# Substitutions in a minibinder against an XRE-family HTH domain

The starting design was a 69-residue minibinder whose two helices lay against a largely helical site on the target, a DNA-binding transcriptional regulator (XRE-family HTH domain) from unclassified Butyrivibrio.

Target sequence: MKIDYVEVGKRIREFREKLDLTQEDLAFAIGTSAAYVSEMERAVKKPSLEKLYEMGEVLGVTVNDFIYPAAINDSIIAGLKSGLLKRISRYTLDEQSILLDNLDSIVNIVSTK

Starting binder: RRRERIRRKMYENRDPFLAAAEAEAAEVREEVRREAGGAGREEREREERERLIIAILRNFNRYLDVIDA

The two are predicted to dock like this:
């Protein structure tokens, strides 16, 4: 497998923006310049394993979340599923039943041609 | 009383969010079709499924936002 640094850069930006961090904020946290962060996000430079690890610690993700080409959608899906389950669990059991029926309806509509 | 308002919002907002989900799914399918330059059929179908799953999950979070408001 070959690392796709264009995709790595996109994932750095996506995770950073999800946390509402500027490029300067991320650069400060990992001891580098905003220009270097911009270059990594645009795939002008290839981040070292050490820099990916440092960014992962800041962004709450792992090195694998940056580099695995099939994982970006999987990572997004896992995060959305976990967050959704936590939100649903705060409703009463009767309300959870209503929400699950509505979710099933959305899935059925989206799944039909 | 708060529970009654929440349940009313759940029912009243169901159909608008179903319609929004359907429209977004159509947009995703069209986008994947336009982007299909070098990708094979199997790759396009996988990408479509993954984007549709993401769209469903994001749509439902927005629905919960309205209910919680």
């Amino acid at each position: 497998m070959k690392i796709d640094y264009v995709e790595v850069g996109k994932r750095i930006r996506e995770f950073r923006e999800k946390l509402d961090l500027t490029q300067e904020d991320l650069a400060f946290a990992i001891g580098t310049s905003a220009a270097y962060v911009s270059e990594m996000e645009r795939a002008v430079k290839k981040p070292s394993l050490e820099k990916l690890y440092e960014m992962g610690e800041v962004l709450g993700v792992t090195v694998n979340d940056f580099i695995y080409p099939a994982a970006i959608n999987d990572s997004i899906i896992a995060g959305l599923k976990s967050g959704l389950l936590k939100r649903i669990s705060r409703y009463t059991l009767d309300e959870q039943s209503i929400l699950l029926d509505n979710l099933d309806s959305i899935v059925n509509i989206v799944s039909t041609k | 009383r708060r529970r009654e308002r929440i349940r009313r919002k759940m029912y009243e907002n169901r159909d608008p969010f179903l319609a929004a989900a359907e429209a977004e799914a159509a947009e995703v399918r069209e986008e994947v079709r336009r982007e299909a330059g070098g990708a094979g059929r199997e790759e396009r179908e996988r990408e479509e499924r993954e984007r549709l799953i993401i769209a469903i999950l994001r749509n439902f979070n927005r629905y919960l936002d309205v209910i919680d408001a």

All structures and binding outcomes here were computed, and none was tested experimentally.

On binder helix 1, Met10 nestled among target Tyr91, Glu95, Ile98 and Leu99, while Leu18 met target Ser105, Ile106 and Ile109. On helix 2, Ile53, Ile54 and Leu57 gathered around target Ile77, and Phe60 reached between target Leu84 and Leu103. Salt bridges joined binder Arg3 and Arg7 to target Glu95, and binder Asp65 and Asp68 to target Arg87.

Each variant was compared with its parent, the best design up to that point. Substitutions always refer to the binder.

## E22K+L57A+N61R+D68E

The predicted outcome of E22K+L57A+N61R+D68E was a loss of affinity. Leu57 had touched target Ile77, Leu80 and Lys81, whereas alanine reached only Leu80. Arg61 exchanged hydrogen bonds with target Arg87 for one to the target Leu19 backbone. Lys22 and Glu68 kept the earlier contacts, suggesting that the cost lay at position 57 or 61.

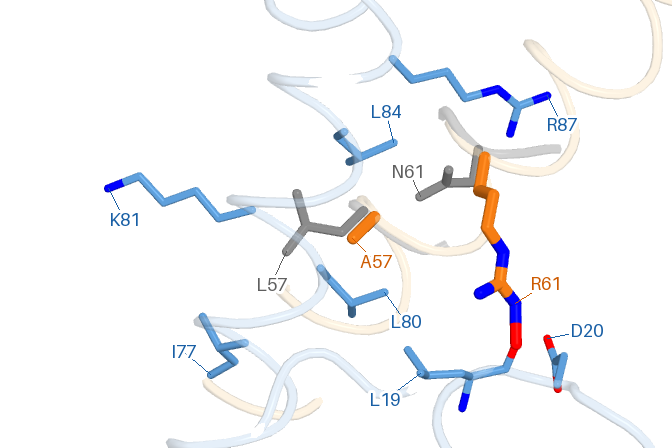
N61R and L57A near target Leu19, Leu80 and Arg87, with old side chains gray, new ones orange and target residues blue. These views use one predicted model apiece and draw its polar contacts as dashes; some don't hold up in repeat predictions, and the text doesn't count them.

## L18M+L57M+D65N+I67K

Where L18M+L57M+D65N+I67K was made, predicted affinity fell sharply. No reliable bound arrangement emerged, so the new contacts were unknown. Neutralizing Asp65 removed a salt-bridge partner of target Arg87, and Lys67 put a charge where isoleucine had met target Tyr91. Either could have contributed, as could the methionines.

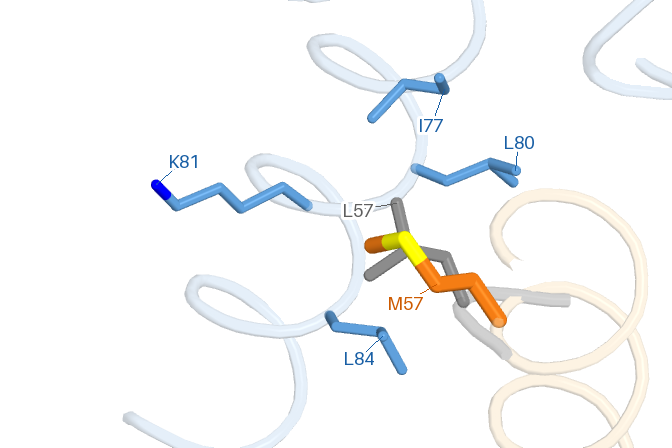
L57M beside target Ile77, Leu80, Lys81 and Leu84.

## R29E+E47S

After R29E+E47S, computed affinity for the target was lower. Arg29 had donated a hydrogen bond to the backbone of target Val110, which a glutamate side chain cannot normally do. Glu47 had only grazed target Asn73. Neither replacement held a lasting contact, and the missing backbone bond was a plausible cause.

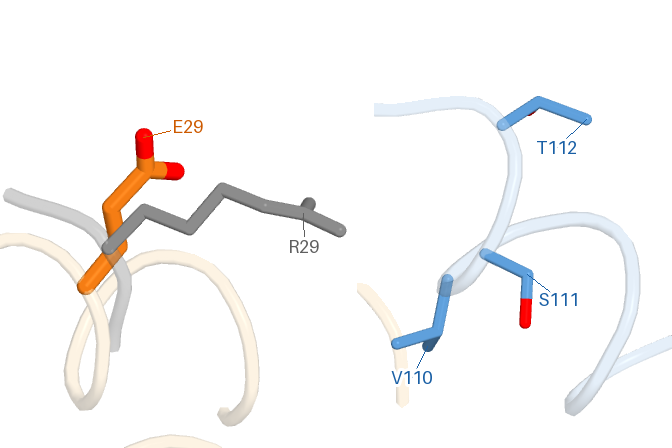
R29E near target Val110, Ser111 and Thr112.

## A25E+I67L

A25E+I67L made predicted binding weaker. Glu25 still rested on target Val110, but brought a charge to that nonpolar side chain. Leu67 only brushed target Tyr91, against which isoleucine had packed. Binder Ile56 and Phe60 also lost contact with target Val107 and Ile106, respectively, suggesting a looser fit.

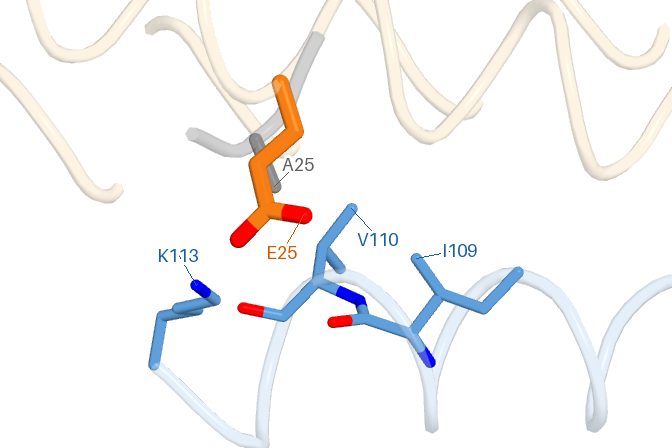
A25E beside target Ile109, Val110 and Lys113.

## L52W+I54Q+I67V

When modeled, L52W+I54Q+I67V appeared to impair binding severely, and the binder could not be placed with confidence. In the parent, Leu52 lay on target Val110, and Ile54 on target Asn73, Ile76 and Ile77. A bulky indole and a polar amide may have suited these mostly aliphatic surfaces poorly.

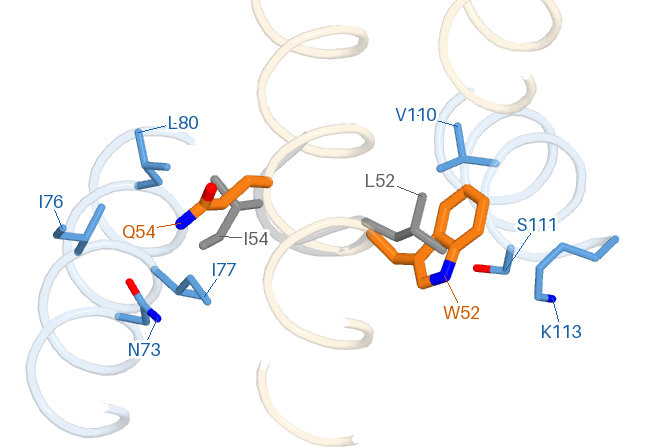
I54Q and L52W with target Ile76, Ile77 and Val110.

## M10K+A21L+E22W+N61W

For M10K+A21L+E22W+N61W, the prediction was a large loss of affinity. There was no dependable complex to inspect. Met10 had occupied a largely hydrophobic patch around target Tyr91, Ile98 and Leu99, where burying lysine would probably be costly, although the three enlarged side chains could also have interfered.

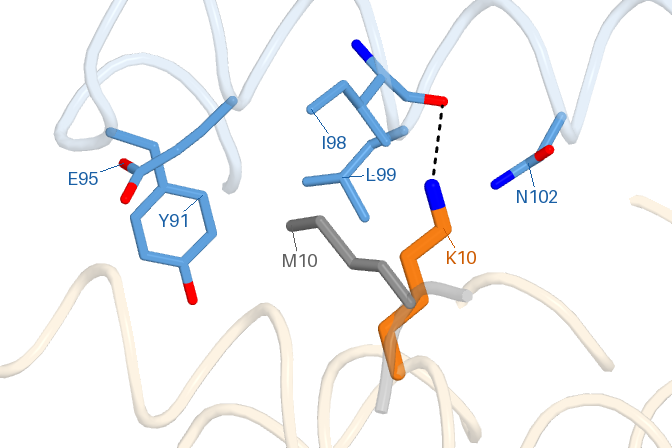
M10K among target Tyr91, Glu95, Ile98 and Leu99.

## E22A+I54V

With E22A+I54V, the binder's expected affinity slipped. Ala22 scarcely reached target Ile109, on which the longer glutamate had rested. Val54 kept target Ile76 and Ile77 but lost Asn73, and binder Glu50 also stopped packing against that residue. Both truncations seemed to give up useful surface.

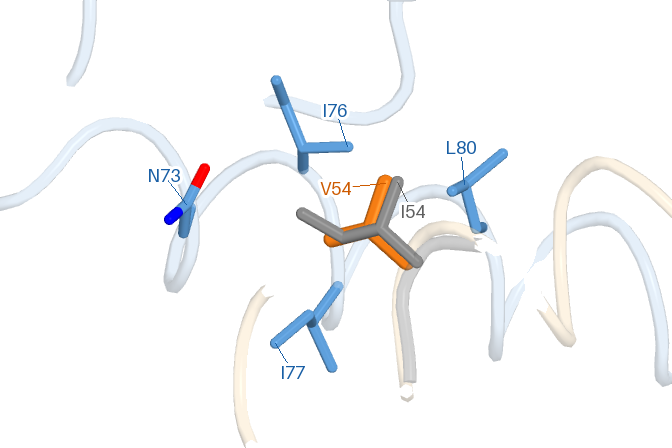
I54V near target Asn73, Ile76 and Ile77.

## E50H+L64Y+I67M

After E50H+L64Y+I67M, predicted affinity was far lower. The binder's position became uncertain. Leu64 had fitted among target Arg87, Tyr91 and Leu99, a space perhaps too tight for tyrosine. The variant also replaced Glu50, which had hydrogen-bonded to target Asn73, and Ile67, so the cause remained unresolved.

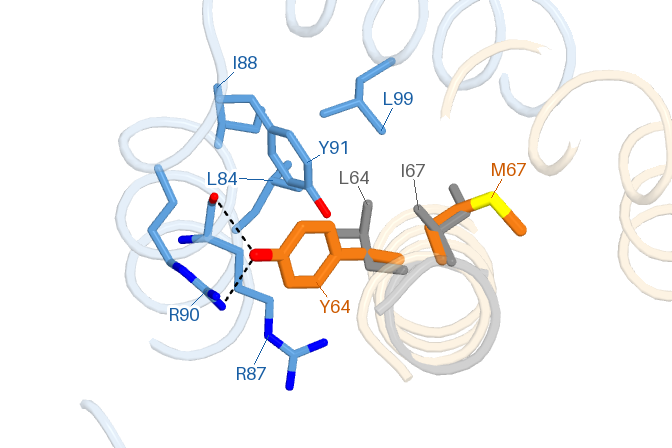
L64Y and I67M beside target Arg87, Tyr91 and Leu99.

## Y11V+L18I+I54L+L64D

Y11V+L18I+I54L+L64D made computed binding much weaker, leaving no trustworthy pose. The sharpest chemical change was Asp64, a short, charged side chain where leucine had lain against target Tyr91 and Leu99. Lost hydrophobic burial was a likely factor, but the other substitutions also reshaped packing residues.

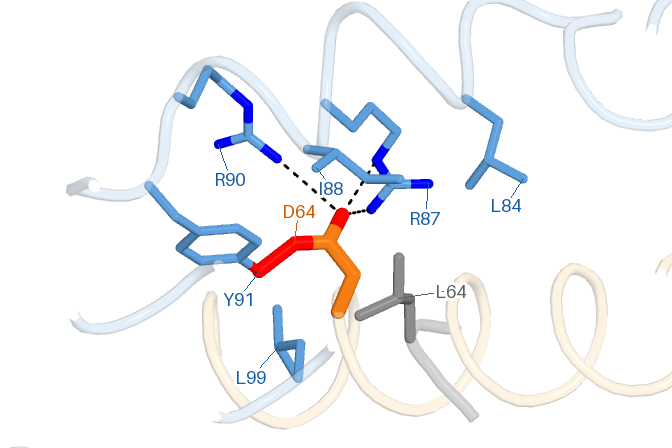
L64D among target Arg87, Tyr91 and Leu99.

## R3H+F17M+A39Y

In the model, R3H+F17M+A39Y appeared to enhance binding, and this variant became the parent. Phe17 had made no stable contact, whereas flexible Met17 settled against target Asn102 and Ile106. His3 only skimmed target Thr92 and Glu95, and the salt bridges from binder positions 3 and 7 to Glu95 disappeared. Tyr39, in the loop, did not engage the target. The new packing may have outweighed the lost bridges, though F17M was never tested alone.

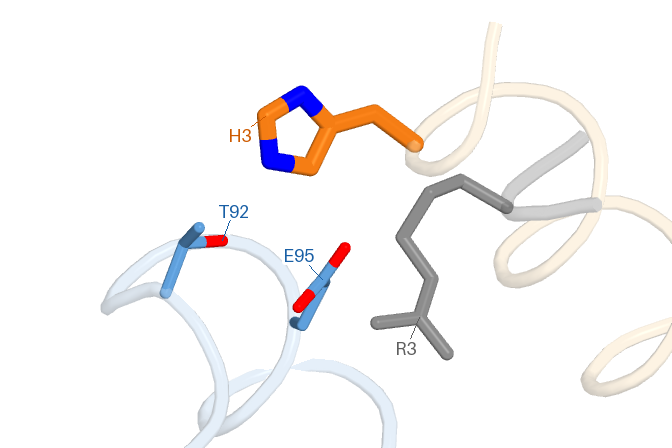
R3H beside target Thr92 and Glu95.

## E22A+L52V+I53V+L57F

The computed result for E22A+L52V+I53V+L57F was a loss of affinity. Ala22 again drew away from target Ile109. Both valines kept the earlier partners with smaller side chains, while Phe57 traded target Ile77 for Leu84. Binder Ile67 also lost target Tyr91, so the aromatic ring apparently did not compensate for thinner packing elsewhere.

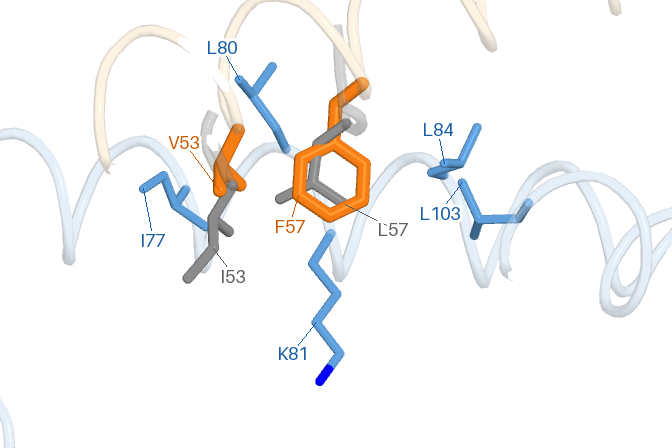
L57F and I53V with target Ile77, Leu80, Lys81 and Leu84.

## G40S+E50D

Where G40S+E50D was made, predicted affinity climbed, and both substitutions were carried forward. The shorter Asp50 gave up a hydrogen bond to target Asn73, added packing against target Ile77 and remained near the like charge of target Asp74. Loop residue Ser40 made no persistent contact, and binder Arg7 and Leu57 each lost some packing. These contacts did not clearly explain the gain.

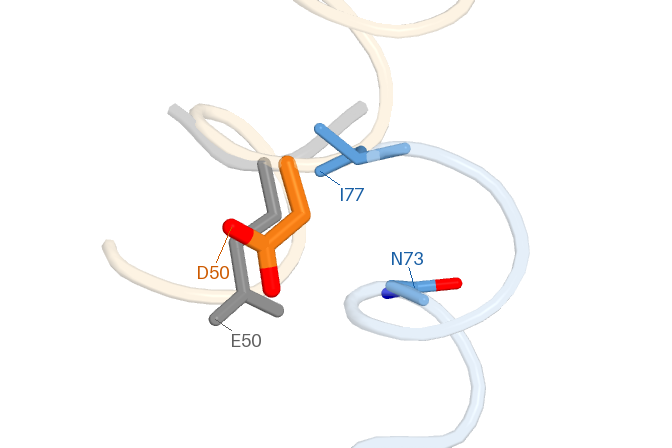
E50D beside target Asn73 and Ile77.

## F60I+N61D+Y63W

After F60I+N61D+Y63W, modeled affinity was lower. Ile60 retained target Leu84, Leu103 and Ile106 but fell short of Ile88, Leu99 and Asn102, which the phenyl ring had reached. Trp63 replaced a hydrogen bond to target Asn102 with packing, and Asp61 gained a salt bridge to target Arg87. An underfilled center probably outweighed these additions.

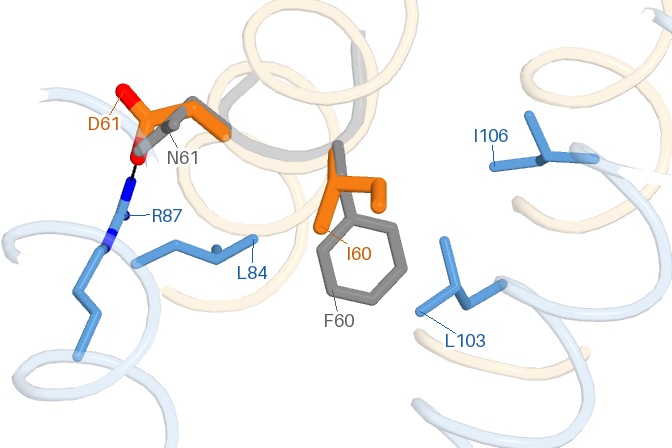
F60I and N61D near target Leu84, Arg87, Leu103 and Ile106, with the old binder laid onto the new pose.

## I54L+R58V

I54L+R58V made predicted binding far weaker. Ile54 had packed against target Asn73, Ile76 and Ile77, but leucine merely grazed target Leu80. Val58 lost the arginine's contact with that same Leu80, and binder Glu47 lost a hydrogen bond to target Asn73. Since leucine and isoleucine are the same size, the lost packing at position 54 suggested that branching mattered.

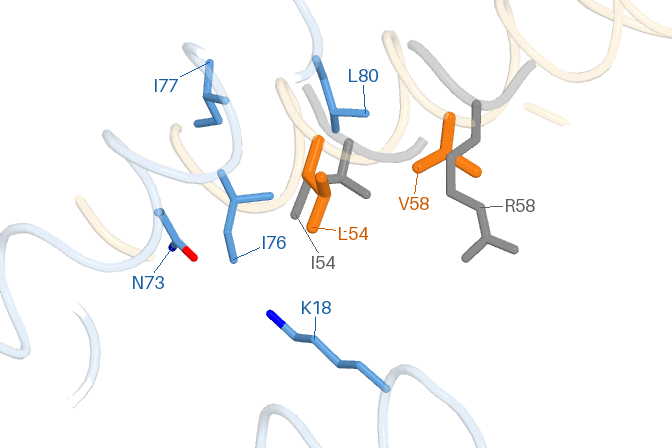
I54L and R58V with target Asn73, Ile76, Ile77 and Leu80.

## I56L+F60W

As modeled, I56L+F60W appeared to impair binding greatly. Leu56 gained target Leu103 but let go of Val107 and Val110. Trp60 kept most of phenylalanine's partners, losing target Ile88. New peripheral contacts did not rescue the variant, which suggested that the center depended on shape as well as hydrophobicity.

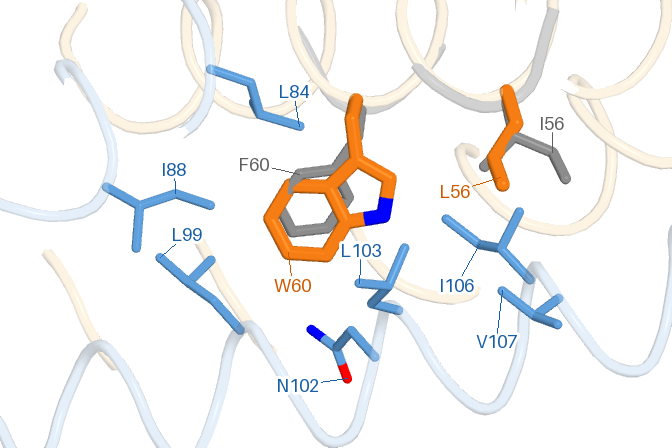
F60W and I56L among target Leu84, Ile88, Leu103 and Val107, with the old binder superimposed on the new pose.

## Y11H+R46K+N59H+N61L

The predicted outcome of Y11H+R46K+N59H+N61L was a gain of affinity, making it the next parent. Leu61 exchanged asparagine's hydrogen bonds to target Arg87 for nonpolar contact with target Leu80 and Leu84, while the backbone of binder Leu64 picked up Arg87. Lys46 formed a new salt bridge with target Asp74. The histidines made little or no contact, so positions 46 and 61 were the likelier contributors, although neither was isolated.

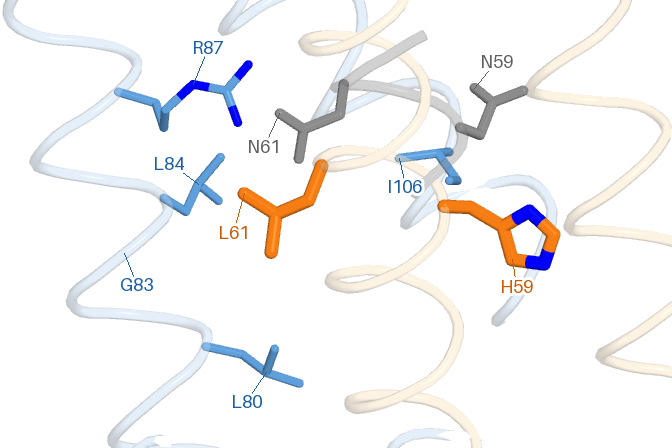
N61L and N59H near target Leu80, Leu84, Arg87 and Ile106.

## L18E+E47L

With L18E+E47L, computed affinity dropped. Glu18 hydrogen-bonded to target Ser105 and still touched Ile109, but lost leucine's packing against target Ile106. Leu47 could not maintain glutamate's salt bridge to target Lys18 or its hydrogen bond to target Asn73. Each position seemed better served by its previous polarity.

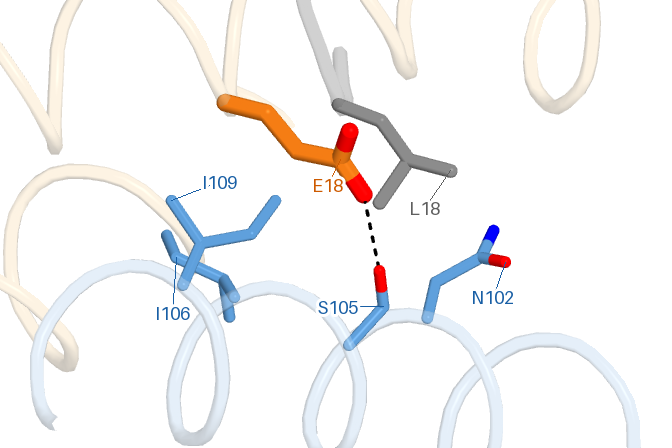
L18E beside target Ser105, Ile106 and Ile109.

## H3R+D50E+L61N+I67V

After H3R+D50E+L61N+I67V, expected affinity was lower. Arg3 regained its salt bridge to target Glu95, while binder Arg7 lost one to target Asp94. Asn61 returned to target Arg87 at the expense of Leu80 and Leu84. Glu50 and Val67 kept the parent's contacts, so the result was consistent with a preference for leucine at position 61.

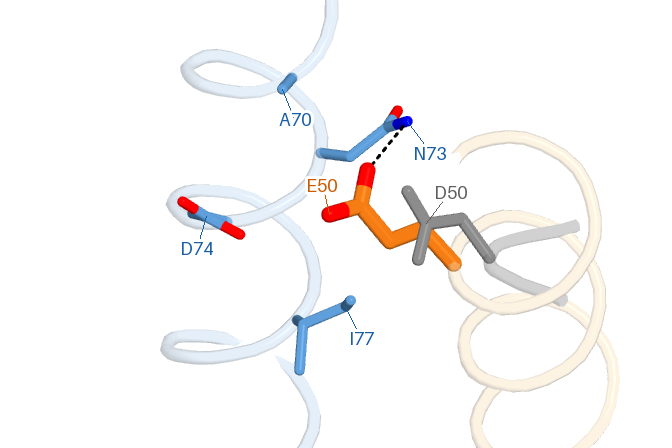
D50E near target Asn73, Asp74 and Ile77.

## The final design

The best design carried R3H+Y11H+F17M+A39Y+G40S+R46K+E50D+N59H+N61L. It was predicted to bind far better than the starting design, with a confidently modeled interface.

Final binder: RRHERIRRKMHENRDPMLAAAEAEAAEVREEVRREAGGYSREEREKEERDRLIIAILRHFLRYLDVIDA

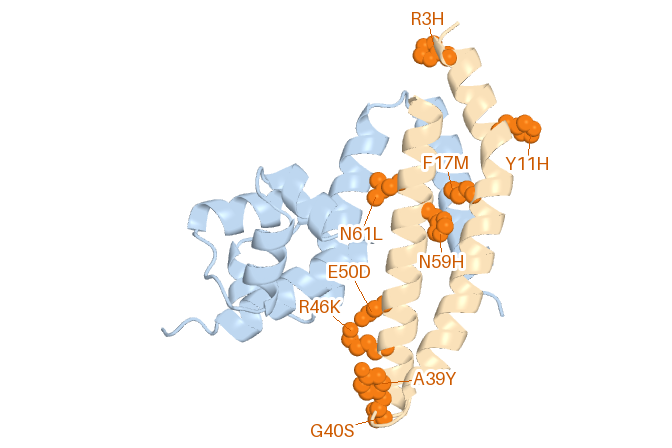
The final complex, with the target pale blue, the binder pale orange and side chains that differ from the start shown as orange spheres.

## What this target wants from a binder

The predictions favored a closely fitted hydrophobic face on binder helix 2. It placed Ile53 and Ile54 at target Ile77, Leu57 and Leu61 at target Leu80, and Ile56 along target Ile106, Val107 and Val110. Phe60 filled the space between target Leu84 and Leu103, and Leu64 and Ile67 met target Tyr91. On helix 1, nonpolar Met10, Met17 and Leu18 extended this face toward target Leu99 and Ile106.

Around that core, the favored designs had complementary polar groups: binder Lys46 at target Asp74, binder Glu47 at target Lys18, binder Asp65 and Asp68 at target Arg87, and binder Arg29 at the target Val110 backbone. Aspartate was the preferred acid at position 50, for unclear reasons.

The predictions disfavored variants that put charge at binder positions 10, 18, 25 or 64, shortened residues 22, 57 or 58, or replaced Ile54, Ile56, Phe60 or Ile67, even with similar side chains. Because every variant combined substitutions, these single-position preferences remained inferences. Overall, the models favored preserving the shape of the nonpolar core and adding salt bridges only where they cost little packing.